The target is the HTH bat-type domain-containing protein from Halapricum.

Target sequence: MDDASVSIDAVSWTDSGPHVVPVDSVTAAQQATARYAVACGYYDDPRRAHLADIAAEFDRSKSAISQRLSAVERQLVRSFVDASDDPNDRIEC

Starting nanobody, numbered sequentially along the chain: QVQLQESGGGLVQAGGSLRLSCAVSGITFSSSVMYWYRQAPGKQRELVAIIYKKGLTWYADSAKGRFTISRDNTKNTVYLQMDNLKPEDTAVYYCNAGLGDNDYWGQGTQVTVSS

A model of the two together, with the target as the first chain:
Amino acid sequence: MDDASVSIDAVSWTDSGPHVVPVDSVTAAQQATARYAVACGYYDDPRRAHLADIAAEFDRSKSAISQRLSAVERQLVRSFVDASDDPNDRIEC
Amino acid sequence: QVQLQESGGGLVQAGGSLRLSCAVSGITFSSSVMYWYRQAPGKQRELVAIIYKKGLTWYADSAKGRFTISRDNTKNTVYLQMDNLKPEDTAVYYCNAGLGDNDYWGQGTQVTVSS
């Protein structure tokens, strides 16, 4: 019955870790794009795929794909910081 | 004139199987990324499965091992084979197509799994 995943219903990009992005904070297109980017190695070091490879899969411009990925990255980074910081202790520019 | 039409829903006993189909017209189907979603009463719509243009697939944890997404580009149709159905799979199932800057939805098909 259980497959050891904790994110049963709130579709989690990450492996049920404590810093998951809520499913309703990204669009389906953004989610699909980020999942493809991970799978093809765009986020590997060294990269196995480049922005153009993702753009070809979705028939979108590189700039449109970059915007989708930036939106996801923004949510992840904000969620990481929000989970780790007291609002009163945050660095201010 | 884009149309997505789901079919294959219905009432089935727990442990049973259904195959959903989504026939697509008005877009270049072979270039689309296809999605299945579901929405149970009183719950948010959730993504169930993705099939990419190149044939890669992804499944939500609730679907892994039981559901299979596939596509037939000659029939402009995406499928969701659902095996070992459970009462918690009861929902309206929607197909969705992403192509270029556009996002297209079907009307949905009801799946009801009785215990």
């Amino acid at each position: 019955m259980d497959d050891a995943s904790v994110s049963i219903d709130a579709v989690s990009w990450t492996d049920s870790g404590p810093h998951v992005v809520p499913v309703d904070s990204v669009t389906a297109a953004q989610q699909a794009t980020a999942r493809y980017a991970v799978a093809c190695g765009y986020y590997d070091d060294p990269r196995r795929a480049h922005l153009a490879d993702i753009a070809a899969e979705f028939d979108r411009s590189k700039s449109a794909i970059s915007q989708r990925l930036s939106a996801v990255e923004r949510q992840l980074v904000r969620s990481f910081v929000d989970a780790s910081d007291d609002p009163n202790d945050r660095i201010e520019c | 004139q884009v149309q997505l039409q789901e079919s294959g829903g219905g009432l089935v006993q727990a442990g049973g199987s259904l195959r959903l189909s989504c026939a697509v017209s008005g877009i270049t189907f072979s270039s689309s990324v296809m999605y299945w979603y579901r929405q149970a009463p009183g719950k948010q719509r959730e993504l169930v499965a993705i099939i990419y243009k190149k044939g890669l697939t992804w499944y939500a944890d609730s679907a892994k091992g039981r559901f299979t997404i596939s596509r037939d580009n000659t029939k402009n149709t995406v499928y969701l084979q659902m095996d070992n159905l459970k009462p918690e799979d009861t929902a309206v199932y929607y197909c969705n197509a992403g192509l270029g800057d556009n996002d297209y939805w079907g009307q949905g098909t009801q799946v009801t799994v009785s215990s």

Nothing here is measured: all structures and binding effects are computed predictions.

## Positions 98, 101 and 103

What does G98E+D101Y+D103E do in the binder's CDR3? The calculation favors it, making it the baseline. Unlike glycine, E98 reaches target F58 and forms a salt bridge with target R68. Y101 trades a salt bridge to target R60 for packing against R60 and A64 and a hydrogen bond to the S61 backbone. E103 finds no lasting partner. The added contact may explain the gain, but no single mutation can be credited.

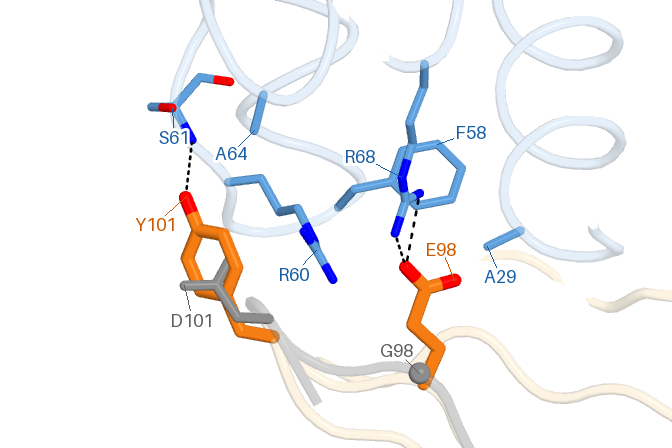
D101Y and G98E near target F58, R60, S61, A64 and R68, with old side chains gray, new ones orange and target residues blue. Only one of the repeated predictions is pictured each time, with dashes for its possible hydrogen bonds; the text goes by what most predictions agree on, which may be fewer bonds.

## Position 33

How does V33I fare in CDR1? It is favored and carried forward. Both side chains rest against target F58, so isoleucine's extra carbon may simply fill the space beside that ring more snugly.

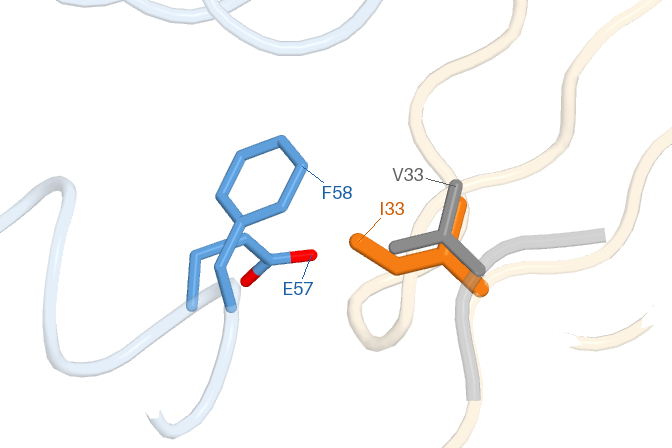
V33I beside target E57 and F58.

## Positions 53, 58 and 101

What comes of K53S+W58Y+Y101D? The calculation disfavors it. In CDR2, S53 hydrogen-bonds to target E57 but loses lysine's packing there and its bonds to the A56 and E57 backbone. Y58 adds a hydrogen bond to target R35, while D101 exchanges tyrosine's contacts for the salt bridge to target R60. Binder Y37 also leaves target A28. Lost packing may outweigh the polar gains.

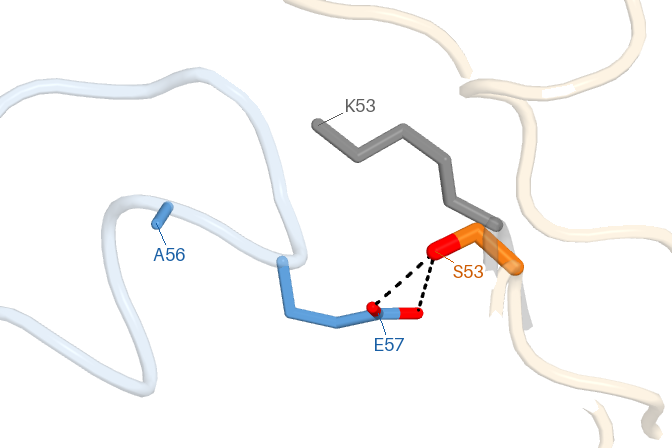
K53S beside target A56 and E57.

## Position 53

What about K53I alone? It is disfavored. Isoleucine still lies against target E57 and keeps the main-chain hydrogen bond to it, but a hydrocarbon cannot replace lysine's bonds to the backbone of target A56 and E57. Lysine's polar tip therefore seems useful.

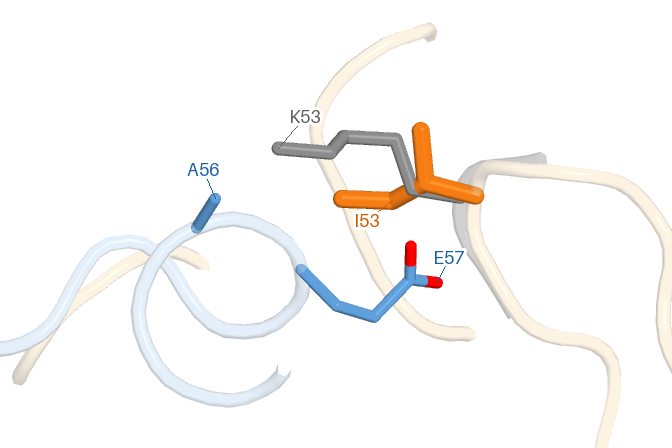
K53I with target A56 and E57.

## Position 52

What follows from Y52V in CDR2? The calculation strongly disfavors it and cannot place the binder reliably. In the baseline, Y52 nestles among target A32, Y36, E57 and F58 and hydrogen-bonds to the A32 backbone. Valine is probably too short to span these helical residues.

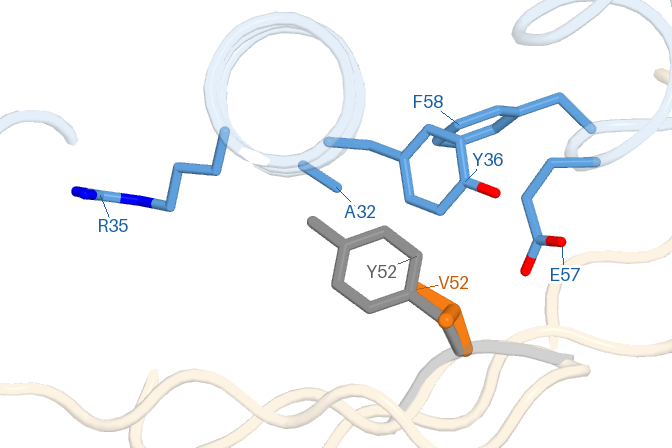
Y52V laid onto the baseline pose, near target A32, Y36, E57 and F58.

## Positions 52, 56 and 100

How does Y52K+L56W+G100F compare with the baseline? It is strongly disfavored, with no dependable binding geometry. A flexible charge replaces the Y52 ring, while bulky rings arrive where L56 meets target Y36 and where the G100 backbone bonds to target R60. Either lost packing or crowding could be responsible.

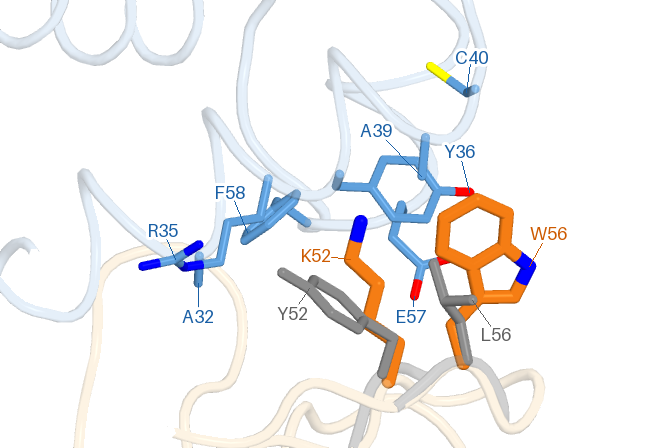
Y52K and L56W overlaid on the baseline pose, near target A32, Y36, A39 and F58.

## Position 56

Does L56V make a difference in CDR2? Yes, the calculation disfavors it. Valine still touches target Y36, but framework Y37 loses contact with target A28. The shorter side chain may seat the binder less well against the helix.

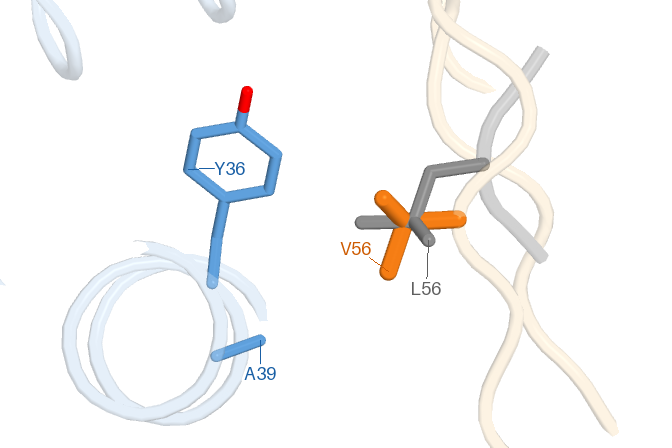
L56V beside target Y36 and A39.

## Positions 35, 52 and 54

What happens with Y35E+Y52R+K54E? This variant is heavily disfavored, and its placement is uncertain. Both binder tyrosines cover target A32 in the baseline, whereas K54 only grazes target Y36 and E57. Burying charges against a nonpolar alanine is probably costly, though the mutations' effects cannot be separated.

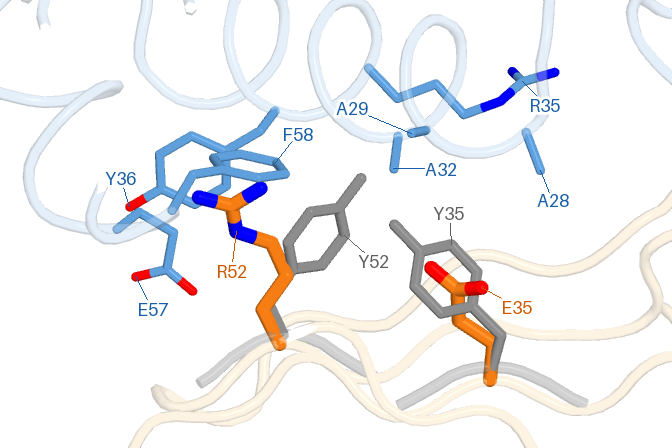
Y52R and Y35E laid onto the baseline pose, near target A28, A32, Y36 and F58.

## Position 101

Where does Y101I leave the design? The calculation rates it about level, so the baseline keeps tyrosine. Isoleucine retains the packing against target R60 while giving up target A64 and the hydrogen bonds to S61. Covering R60 may matter more than those bonds.

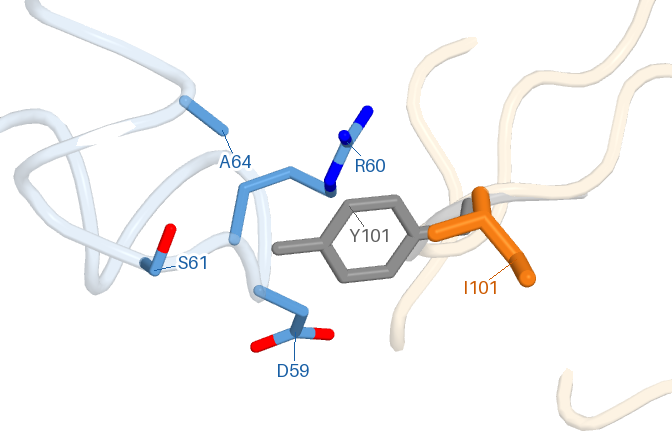
Y101I near target R60, S61 and A64.

## Position 100

What is the effect of G100K in CDR3? It is disfavored, although lysine keeps the backbone hydrogen bond to target R60 and adds contact with D59. The contacts do not explain this; the loop may need glycine's flexibility.

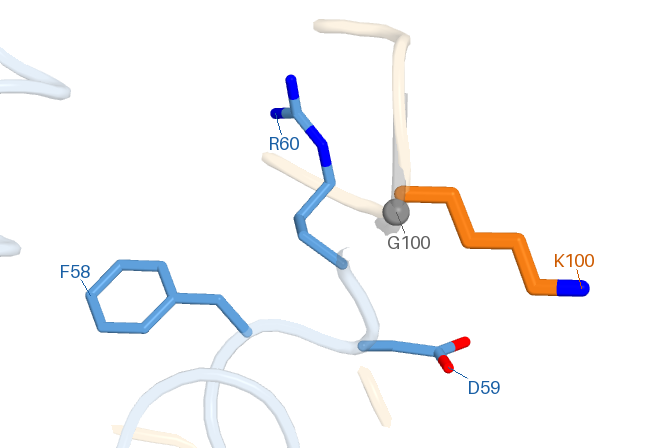
G100K beside target F58, D59 and R60.

## Position 98

How does the design respond to E98L? The calculation strongly disfavors it and yields no trustworthy complex. Leucine could in principle cover target F58 as glutamate does, but it cannot pair with target R68, suggesting that this spot suits a nonpolar group poorly.

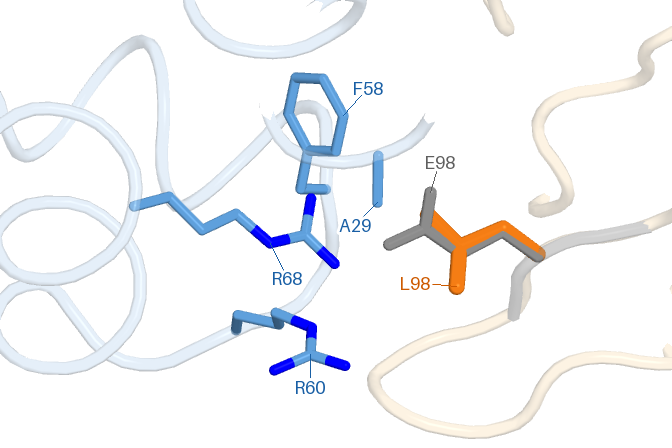
E98L overlaid on the baseline pose, near target F58, R60 and R68.

## A ring at position 98

And E98F? It too is strongly disfavored, leaving the binding mode unresolved. A ring might be expected to suit target F58, but it adds bulk and, like leucine, removes the charge facing target R68. The baseline retains E98.

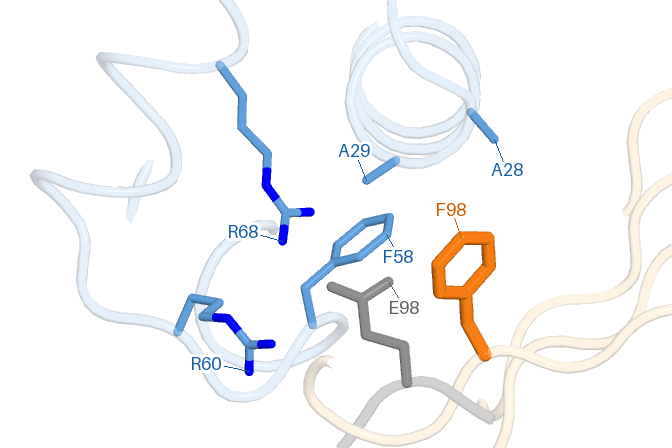
E98F near target A29, F58, R60 and R68.

## Positions 58, 101 and 103

What does W58F+Y101D+E103D bring? The calculation disfavors the combination. The smaller ring still leans on target R35, and binder position 103 remains out of steady contact. D101 regains the salt bridge to target R60 at the expense of tyrosine's packing and hydrogen bonds. Both variants containing Y101D are disfavored, which casts suspicion on it without isolating it.

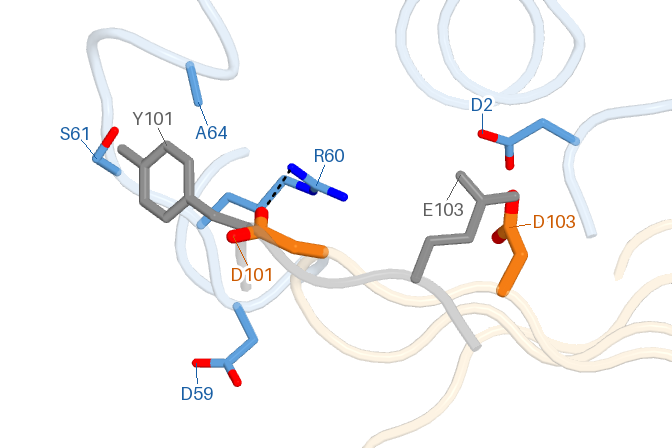
Y101D and E103D, with target D2, R60, S61 and A64.

## Position 100 revisited

How does G100N turn out? It is disfavored. The backbone hydrogen bond to target R60 disappears, and asparagine only brushes target D59. Together with G100K, this suggests that the loop sits best without a side chain here.

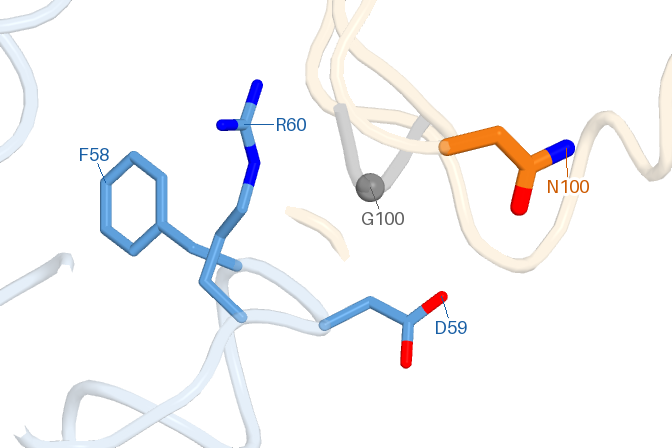
G100N beside target F58, D59 and R60.

## Positions 50, 98 and 100

What results from I50Y+E98Y+G100A? The calculation heavily disfavors it, and no reliable arrangement emerges. The variant enlarges I50, which sits against target A32, removes the charge paired with target R68 and likely stiffens the loop at target R60. The earlier mutations at binder position 98 make E98Y a plausible cause, though all three may contribute.

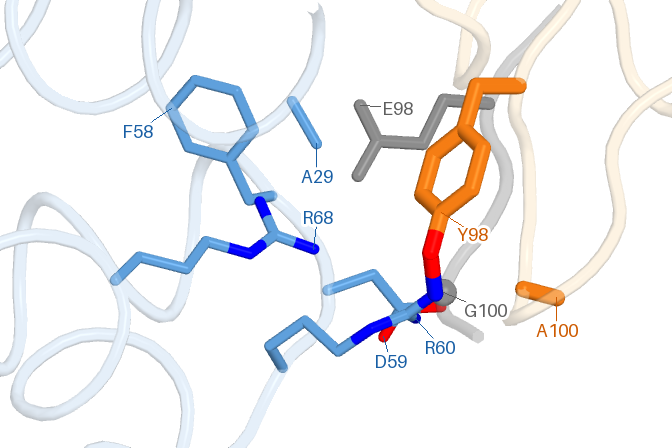
E98Y and G100A near target F58, D59, R60 and R68.

## Position 58

What does W58S change in CDR2? It is favored and joins the baseline. Serine keeps contact with target R35 and adds a hydrogen bond to it. Elsewhere, binder L47 meets target R35, L56 reaches target A39, and Y52 bonds to the backbone of target Y36.

In exchange, binder Y37 and Y52 lose their packing against target A28 and A32 respectively, and E98 loses its salt bridge to target R68. Removing the large ring may let the binder settle differently along the helix.

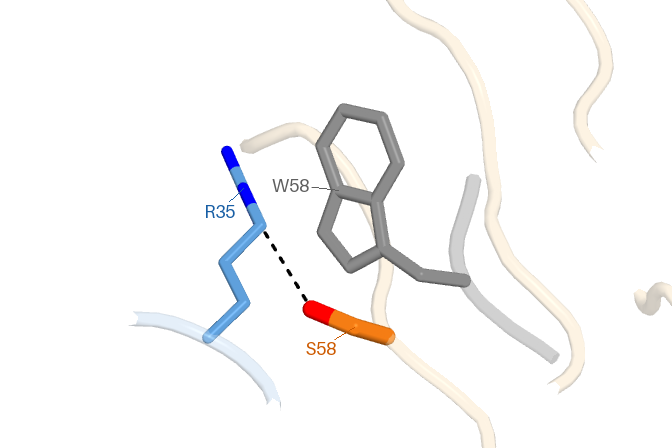
W58S beside target R35.

## Position 99

Does L99R matter in CDR3? The calculation is essentially indifferent, and leucine stays. Neither residue makes lasting contact with the target, so the added charge apparently has nothing to engage.

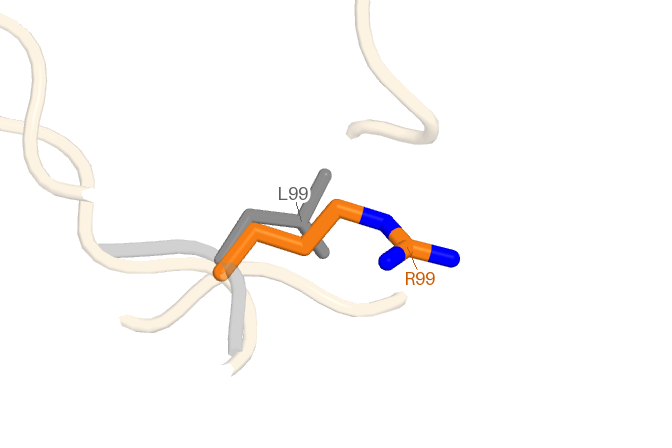
L99R, with no target residue near enough to draw.

## Position 52 revisited

How does Y52F fare? The calculation favors it, and it enters the baseline. Phenylalanine preserves the packing against target Y36, E57 and F58 while dropping the hydrogen bonds to the backbone of target A32 and Y36. Set beside Y52V, this points to the ring as the important part. The hydroxyl's bonds may not repay the cost of removing it from water.

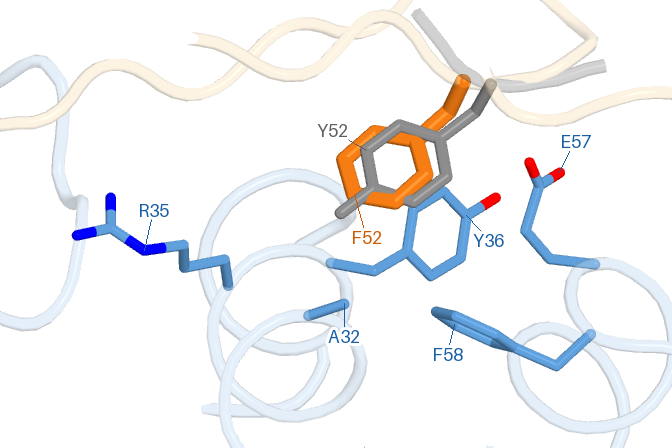
Y52F among target A32, Y36, E57 and F58.

## Position 54

What about K54Q in CDR2? It is neither favored nor disfavored, so lysine remains. Both side chains merely skim target E57, which fits a peripheral position where the positive charge adds little.

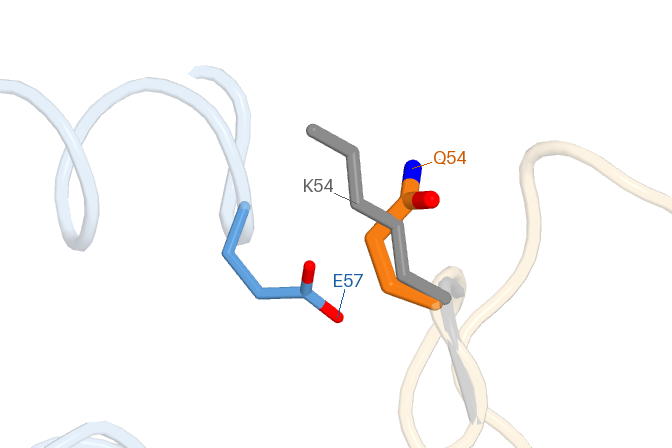
K54Q beside target E57.

## What the target wants

The best design carries V33I+Y52F+W58S+G98E+D101Y+D103E and is strongly favored over the start, with a confidently predicted interface.

Its sequence: QVQLQESGGGLVQAGGSLRLSCAVSGITFSSSIMYWYRQAPGKQRELVAIIFKKGLTSYADSAKGRFTISRDNTKNTVYLQMDNLKPEDTAVYYCNAELGYNEYWGQGTQVTVSS

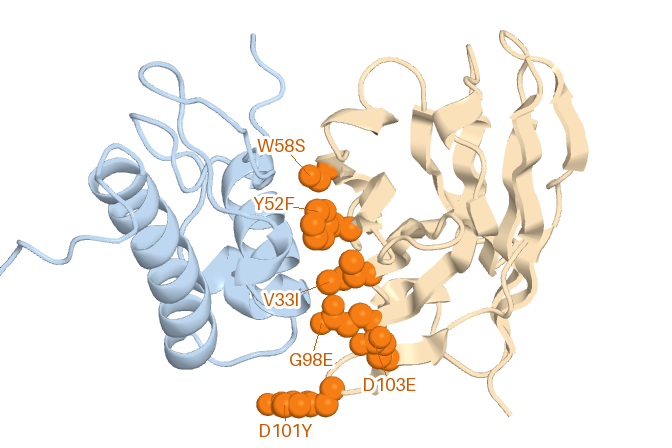
The final complex, with the target pale blue, the binder pale orange and side chains that differ from the start as orange spheres.

The predictions favor a hydrophobic face against the target's helices. Binder F52 supplies a ring against target Y36, E57 and F58, with I33 also meeting the latter two. Y35 and I50 cover target A32, and L56 lies along target Y36, A39 and C40.

Around that face, they favor well-placed polar groups. K53 reaches the backbone of target A56 and E57 and pairs with D59, while the small S58 and the backbone of binder Y59 hydrogen-bond to target R35. In CDR3, they favor glycine at 100, tyrosine or isoleucine at 101 against target R60, and glutamate at 98, although its salt bridge is absent from the final model.

The predictions argue against shortening binder residues 52 or 56 to valine, removing lysine's tip at 53, placing large hydrophobic groups at 98, or adding a side chain at 100.